# Side-chain preferences of a minibinder against an Aquimarina HPF/RaiA protein

The surface covered by the binder centres on one helix of the target, an HPF/RaiA family ribosome-associated protein from Aquimarina. This helix is largely nonpolar at one end and rich in lysine and arginine at the other, with loops, strands and a second helix alongside. The binder has 73 residues, forming an N-terminal loop and three helices. All structures and effects reported here come from computational prediction rather than measurement.

Target sequence: MEIIFEYHNARSNGYVSSMATKKLKRLIRKYPFIIKSYVFFKEELSLKEKGRGYICGIRLSSPGPLLYASSHNSDLLSALNETIKSLKTQLNKRKSLLHNG

Starting binder: NPVNLDPGPPPVIKKASRAARKIISAASKEEAKVIFEIASKEYKRLEDDDDASDETFLTYFGLVELAKQKIAQ

Structure prediction before any mutation:
């Protein structure tokens, strides 16, 4: 499965991308209708003074409309985890629709 | 030390990177070659181990990368 990473105004980080890959592989095992993953990471300076300047957005290709979630948090791993949690809610709904057909 | 408004990398990444640097900095080039082989196998296993801690997984990522760098020196 293809996972594409993009960093916007943030340094690329092998630790963050390796963790994202592991978490997405787990997600795909649970939701095998996922075709492709696009992950972006961003640091937003205006949000950093409030302690939430790290952004993770994930777009998933699957049958039907694209699935997308994003979040911001105090660090990239926390943002990643929050974004994956939001995607799981959407993926459960999509899974139900595909089964109920 | 001035107040840091930029929190920097996540704490788990800081801990993993520090642990990996400590091991590789103490290793000879020959030892790094052995570490690279062992850590590469364990990293691949941990990538599929849903119960492994984030710190452990990331420490092995760091070991693989730093060992590779020391071998190339």
């Amino acid at each position: 499965m293809e996972i594409i990473f993009e960093y916007h105004n943030a340094r690329s980080n092998g630790y963050v991308s390796s963790m994202a890959t592991k978490k997405l592989k787990r997600l795909i095992r649970k939701y095998p209708f996922i075709i492709k993953s696009y992950v972006f990471f961003k640091e937003e300076l205006s949000l950093k003074e409030k302690g939430r300047g790290y952004i993770c957005g994930i777009r998933l290709s699957s049958p039907g409309p694209l699935l997308y979630a994003s979040s911001h948090n105090s660090d990239l791993l926390s943002a990643l985890n929050e974004t994956i949690k939001s995607l799981k809610t959407q993926l459960n709904k999509r899974k139900s629709l595909l089964h109920n057909g | 030390n001035p107040v840091n408004l930029d929190p920097g990398p996540p704490p788990v990444i800081k801990k993993a990177s520090r642990a990996a640097r400590k091991i590789i900095s103490a290793a000879s080039k020959e030892e790094a070659k052995v570490i690279f082989e062992i850590a590469s196998k364990e990293y691949k296993r941990l990538e599929d181990d849903d119960d492994a801690s984030d710190e452990t997984f990331l420490t092995y990522f760091g070991l693989v990368e730093l060992a590779k760098q020391k071998i190339a020196q």

Initially, binder helix 1 meets target Y15 and L77, helix 3 lies along the target helix from G14 to K22, and an acidic stretch from binder E47 to D50 faces the basic end. Each round modifies the parent, meaning the best design so far. Substitutions always refer to the binder.

## The acidic loop and the central helical face

Round 1 combines D6A, D50L and A52E. The interaction with the target is predicted to suffer greatly, and the variant cannot be placed reliably. In the parent, N-terminal D6 has no stable partner, while in the loop before helix 3, A52 grazes target K22 and D50 forms salt bridges with target R26 and R29. Leucine cannot pair with arginine, a plausible cost, although the three effects cannot be separated.

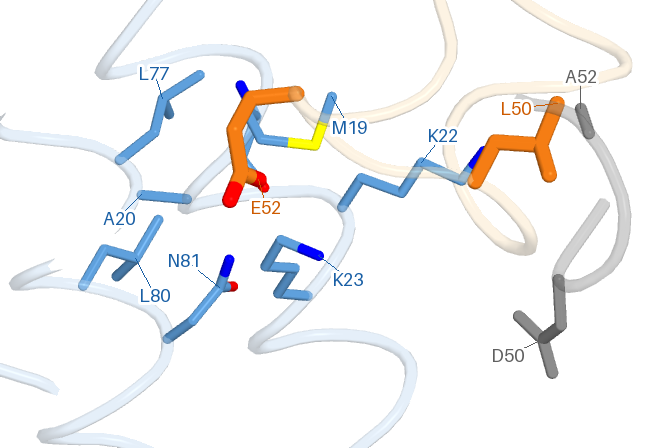
A52E and D50L laid onto the parent's pose near target M19, K22 and K23, with old side chains gray, new ones orange and target residues blue. Only one of the repeated predictions is pictured each time, with dashes for its possible hydrogen bonds; the text goes by what most predictions agree on, which may be fewer bonds.

Round 2 introduces F57K and F61E on helix 3. Basically, the pair pushes predicted binding far downward, leaving no trustworthy arrangement of the complex. F57 ordinarily rests against target S18, M19 and K22, and F61 against G14, Y15 and S18. Charged groups are costly to bury and probably make poor substitutes for these rings.

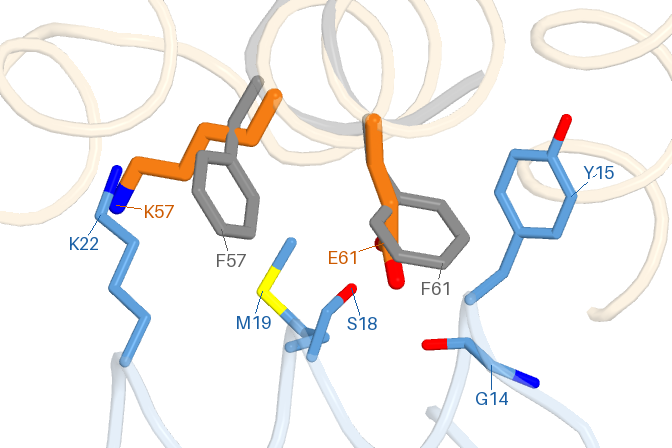
F57K and F61E laid onto the parent's pose beside target G14, Y15, S18, M19 and K22.

Round 3 makes I13N in helix 1. Computed for this substitution: much weaker binding. Isoleucine touches both target Y15 and L77, whereas asparagine keeps no stable contact, and the binder shifts. A polar amide seems unable to replace the hydrocarbon joining these hydrophobic residues.

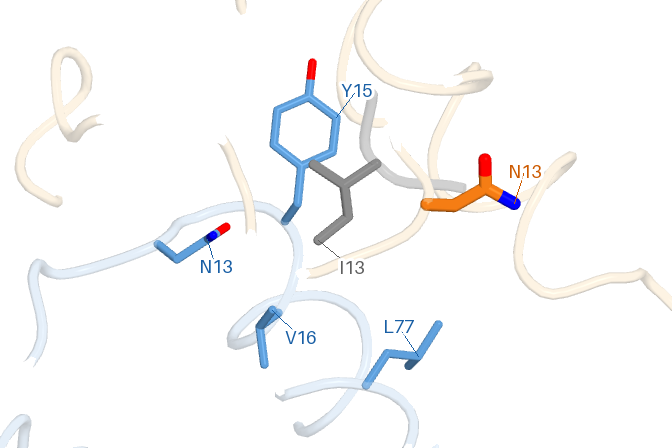
I13N with target N13, Y15, V16 and L77.

## The flanking loops and their neighbours

Round 4 brings together P9D, I35V and A52D. The modelled interaction benefits, and this variant becomes the parent. D52 turns a marginal contact with target K22 into a salt bridge, and D9 hydrogen-bonds to target N13 where proline had no partner. Position 35, in helix 2, stays off the interface. The binder also shifts, bringing its P2, L5 and D6 onto target G14, Y15 and N13, respectively. Either aspartate could contribute to the gain.

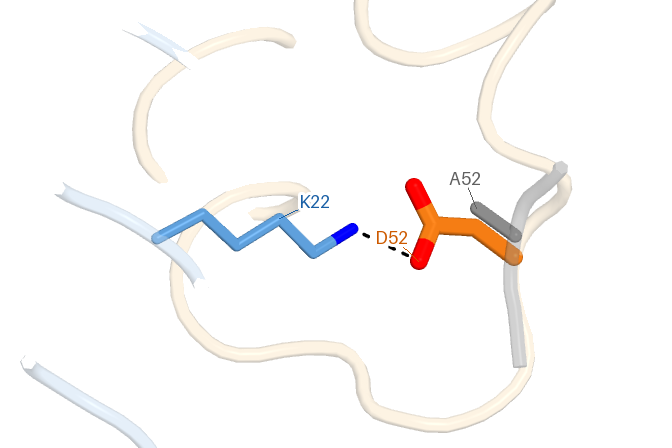
A52D beside target K22.

Round 5 tests I13R, D52W and F61M. Together they drive expected binding sharply downward, and no dependable binding mode emerges. Arginine puts charge where I13 met target Y15 and L77, tryptophan cannot keep the salt bridge to K22, and methionine removes the ring over G14, Y15 and S18. Any of these could be responsible.

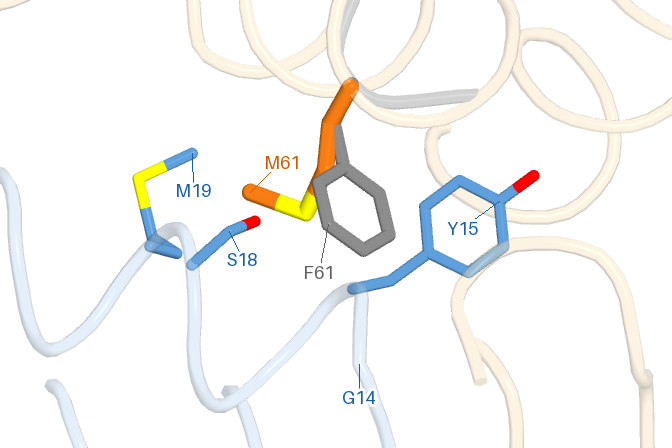
F61M laid onto the parent's pose near target G14, Y15, S18 and M19.

Round 6 pairs N4D with P10G in the N-terminal loop. The computed result is tighter binding, and both are carried forward. Position 4 trades a glancing contact with target R11 for a backbone hydrogen bond to N13, while glycine gives up most of the proline's contact with D75 and L77. Binder D6 now reaches target R11, G8 bonds to the backbone of L76, and V12 meets L77, although salt bridges to K25 disappear. Glycine's flexibility may let the loop settle differently, but neither substitution is tested alone.

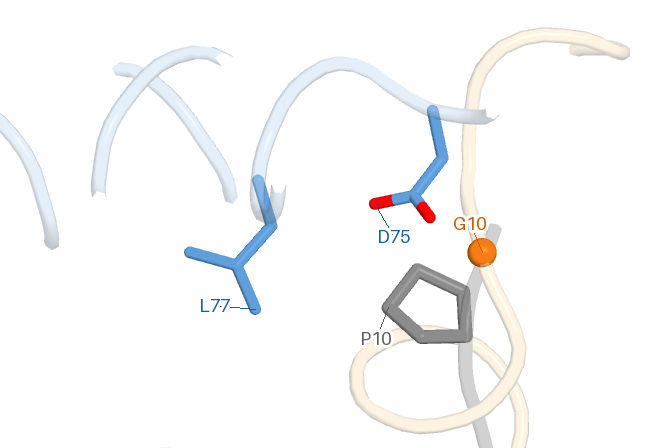
P10G near target D75 and L77.

Round 7 combines L5M and D54S. The predicted interaction suffers severely, with the binder's position left uncertain. In the parent, L5 leans on target Y15, and D54 of helix 3 touches M19, pairs with K23 and hydrogen-bonds to N81. Serine lacks the charge and reach of aspartate, which may explain the loss, though the methionine could also matter.

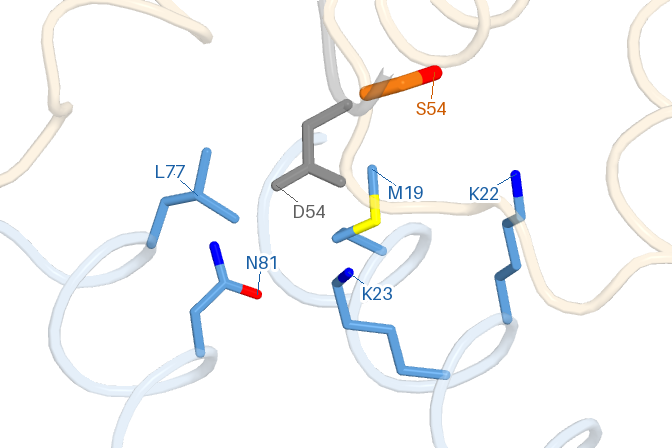
D54S laid onto the parent's pose among target M19, K22, K23, L77 and N81.

## Helix 2 and the contacts along the target helix

Round 8 makes A32L in helix 2. Basically, it pushes predicted binding upward, and the variant becomes the parent. Neither alanine nor leucine has a stable target contact, so direct contacts do not explain the gain. Far away, binder D4 settles against target R11 and S12, while P2 and V3 release G14 and Y15. An indirect effect through the binder's fold is possible.

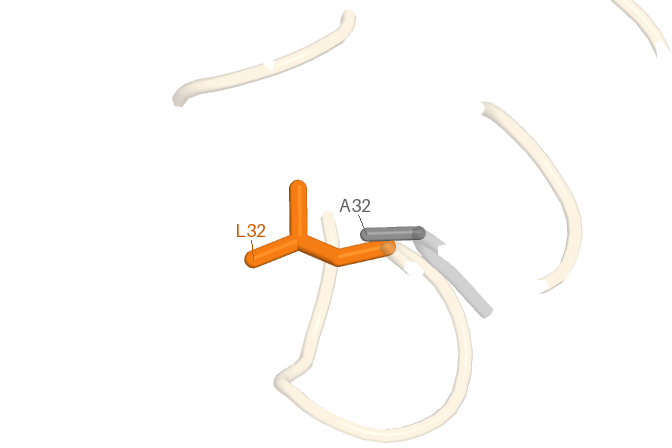
A32L, with no target residue close enough to be drawn.

Round 9 examines F61I. Computed for this change: far weaker binding. Isoleucine retains target Y15 and S18 but loses G14, and binder D4 lets go of R11. Glycine leaves the helix surface exposed, and a flat ring probably covers it better than a shorter, branched side chain.

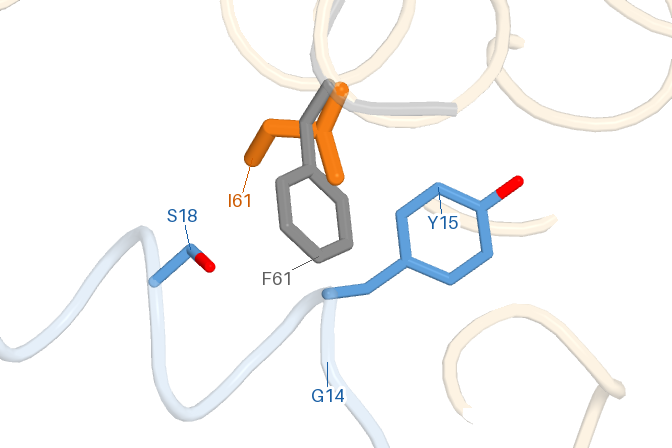
F61I against target G14, Y15 and S18.

Round 10 pairs V3F with F61W. The modelled interaction suffers. Tryptophan keeps target G14 and Y15 and hydrogen-bonds to S18, while F3 loses the valine's faint contact with G14 and binder D4 leaves S12. The larger ring may fit less well despite its new bond, but V3F confounds that reading.

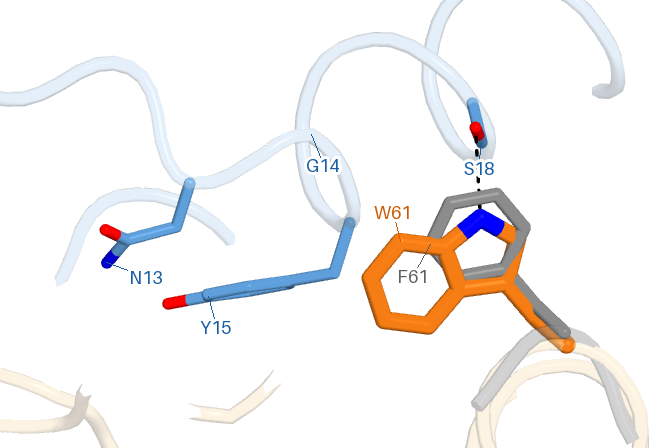
F61W with target N13, G14, Y15 and S18.

Round 11 introduces V12F and D50A. These push expected binding steeply downward. In helix 1, F12 touches target L77 just as valine did. A50 makes a backbone hydrogen bond to target R26 but forfeits the salt bridges to R26 and R29. As in round 1, losing this charge is a likely cost, though it again has company.

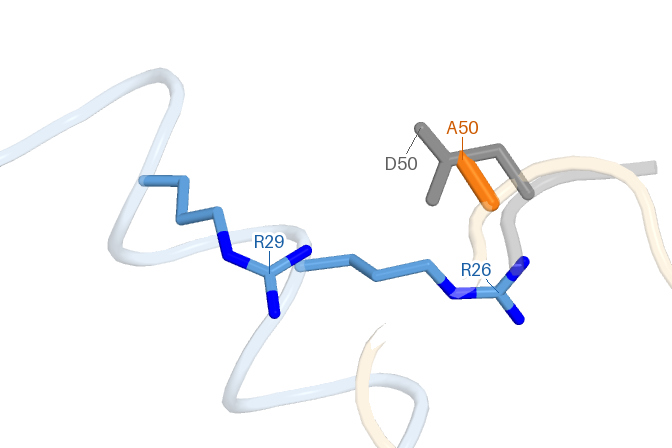
D50A facing target R26 and R29.

Round 12 isolates F57L. The calculation gives much weaker binding. Leucine still meets target M19 and K22 but no longer reaches S18, and the other contacts persist. Hydrophobicity alone appears insufficient here, with the breadth of the ring needed to span the helix face.

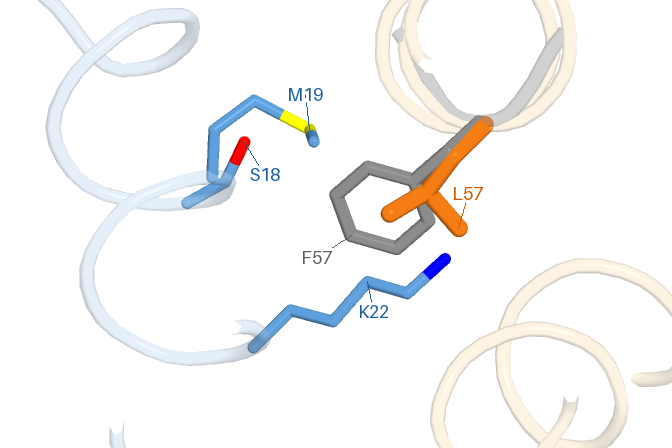
F57L beside target S18, M19 and K22.

## The N-terminal loop and the adjoining helices

Round 13 combines I13L and D49P. The interaction is predicted to suffer heavily. Whereas I13 touches target Y15, V16 and L77, leucine retains only Y15. In the acidic loop, proline replaces a backbone hydrogen bond to target K22 with packing against R26, and the binder shifts. Isoleucine's branching may suit its site better, but the loss of charge and flexibility at position 49 could matter equally.

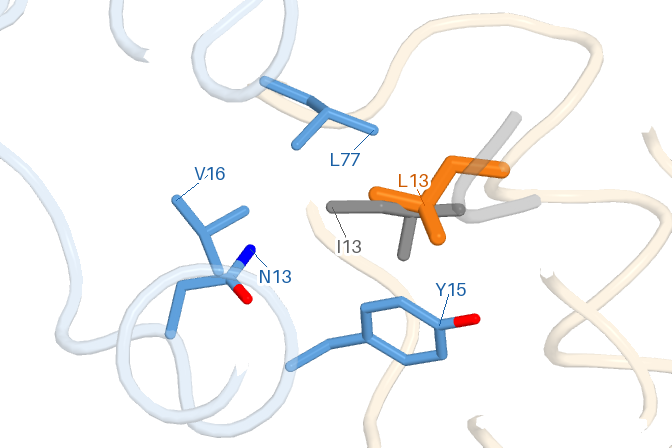
I13L with target N13, Y15, V16 and L77.

Round 14 tests P7L and D9E. Basically, they move predicted binding downward. L7 rests on target R11, replacing the proline's backbone hydrogen bond to N13. E9 bonds to N13 but abandons Y54, which D9 engaged despite the like charge of target E43 nearby. Binder D4 also loses its packing against R11 and S12, suggesting that the new contacts displace useful ones.

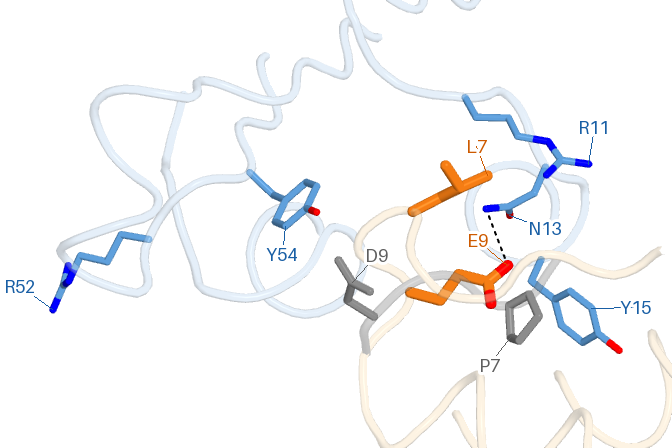
P7L and D9E near target R11, N13, Y15 and Y54.

Round 15 pairs V12I with F61M. Computed for the pair: weaker binding. Both positions keep their target partners, L77 for I12 and G14, Y15 and S18 for M61, so these contacts do not explain the decline. Binder D4 does lose R11 and its hydrogen bond to S12, and flexible methionine may support the interface less firmly than a ring.

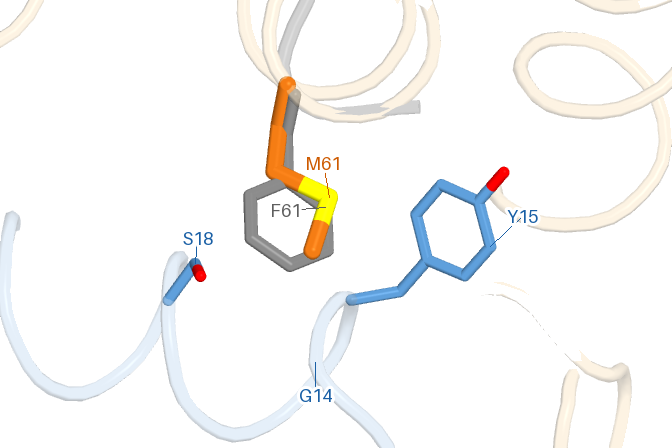
F61M against target G14, Y15 and S18.

Round 16 introduces P7R, D9I and G10K. The modelled interaction suffers greatly. R7 loses the backbone bond to target N13 and approaches the like charge of target K48. I9 gives up Y54 and only skims N13, V16 and D75, while K10 lies against D75 and L77. Repulsion and the lost hydrogen bonds plausibly outweigh that added packing.

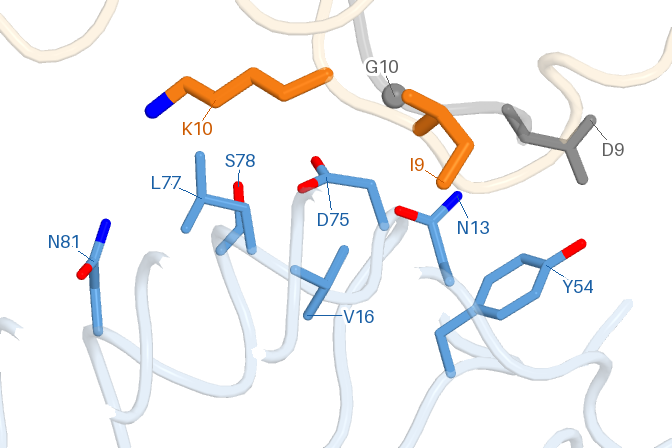
D9I and G10K near target N13, V16, Y54, D75 and L77.

Round 17 makes G8W. This pushes expected binding downward. Glycine only brushes target N13, whereas tryptophan lies against R11 and Y54. Binder D4, however, loses its salt bridge to R11 and its hydrogen bond to S12, so the ring seems to gain surface at the expense of the loop's polar attachments.

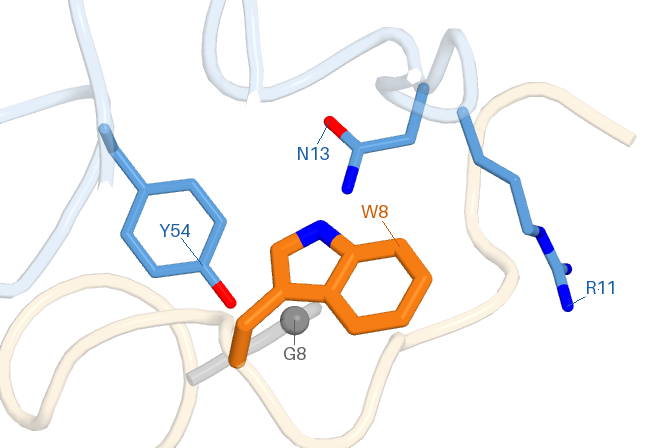
G8W with target R11, N13 and Y54.

Round 18 examines G10D. The prediction is weaker binding. Aspartate adds contact with target D75 and L77, which glycine leaves almost uncovered, but sets its negative charge beside D75. Binder D4 and P7 also lose hydrogen bonds to target S12 and N13. Repulsion may contribute, although the results with proline and lysine are also consistent with a broader preference for no side chain here.

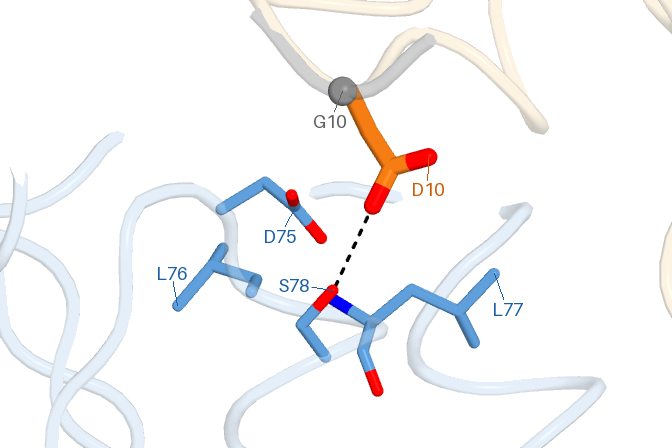
G10D beside target D75, L76, L77 and S78.

Round 19 combines D6S and F57V. The predicted interaction suffers badly. S6 hydrogen-bonds to target R11 in place of the aspartate's salt bridge, and V57 keeps M19 and K22 but loses S18. The latter echoes round 12 and suggests that the missing ring explains at least part of the decline.

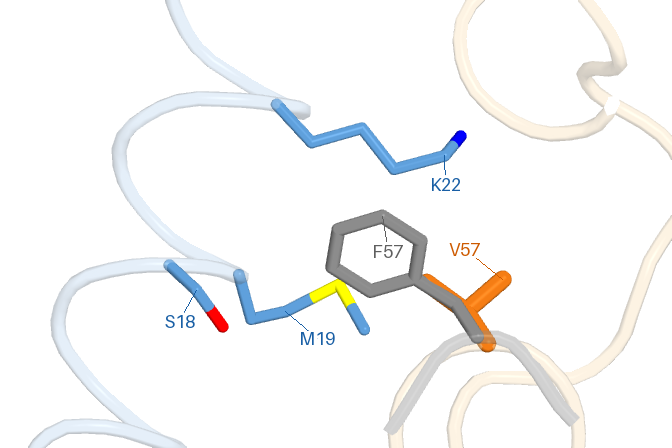
F57V beside target S18, M19 and K22.

## The interface as a whole

The best design is the round 8 variant, carrying N4D, P9D, P10G, A32L, I35V and A52D. Its interface is modelled with confidence, and its predicted binding far exceeds that of the starting binder.

Final sequence: NPVDLDPGDGPVIKKASRAARKIISAASKEELKVVFEIASKEYKRLEDDDDDSDETFLTYFGLVELAKQKIAQ

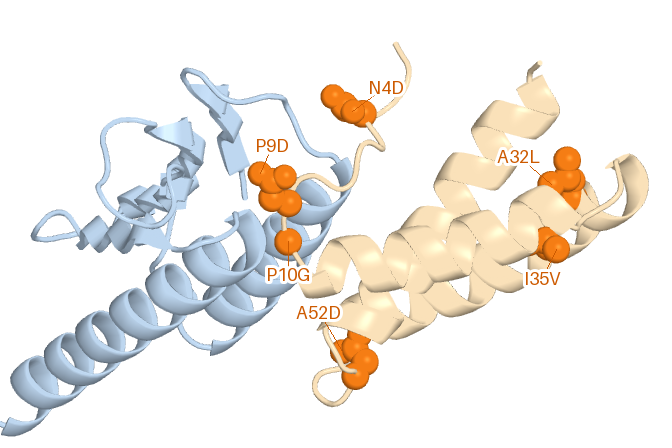
The whole final complex, with the target pale blue, the binder pale orange and side chains that differ from the start as orange spheres.

The predictions favor a hydrophobic centre with acidic flanks. Binder I13 should stay against target Y15, V16 and L77, with F57 and F61 covering the helix from G14 to K22. Single substitutions give these positions the clearest support, and binder L5, V12 and L58 complete the patch. At the basic end, the preferred design has aspartates at 50, 52 and 54, facing target R26 and R29, K22, and K23, respectively, although that evidence comes from combined substitutions.

In the N-terminal loop, the predictions favor D4 and D6 near target R11, D9 near Y54, and glycines at 8 and 10. Leucine at 32 is preferred to alanine without touching the target. Designs should avoid polar groups in the centre, aliphatic replacements for either phenylalanine, removal of the acidic partners, and bulk or like charges that disturb the loop, since added contact alone does not ensure tighter predicted binding.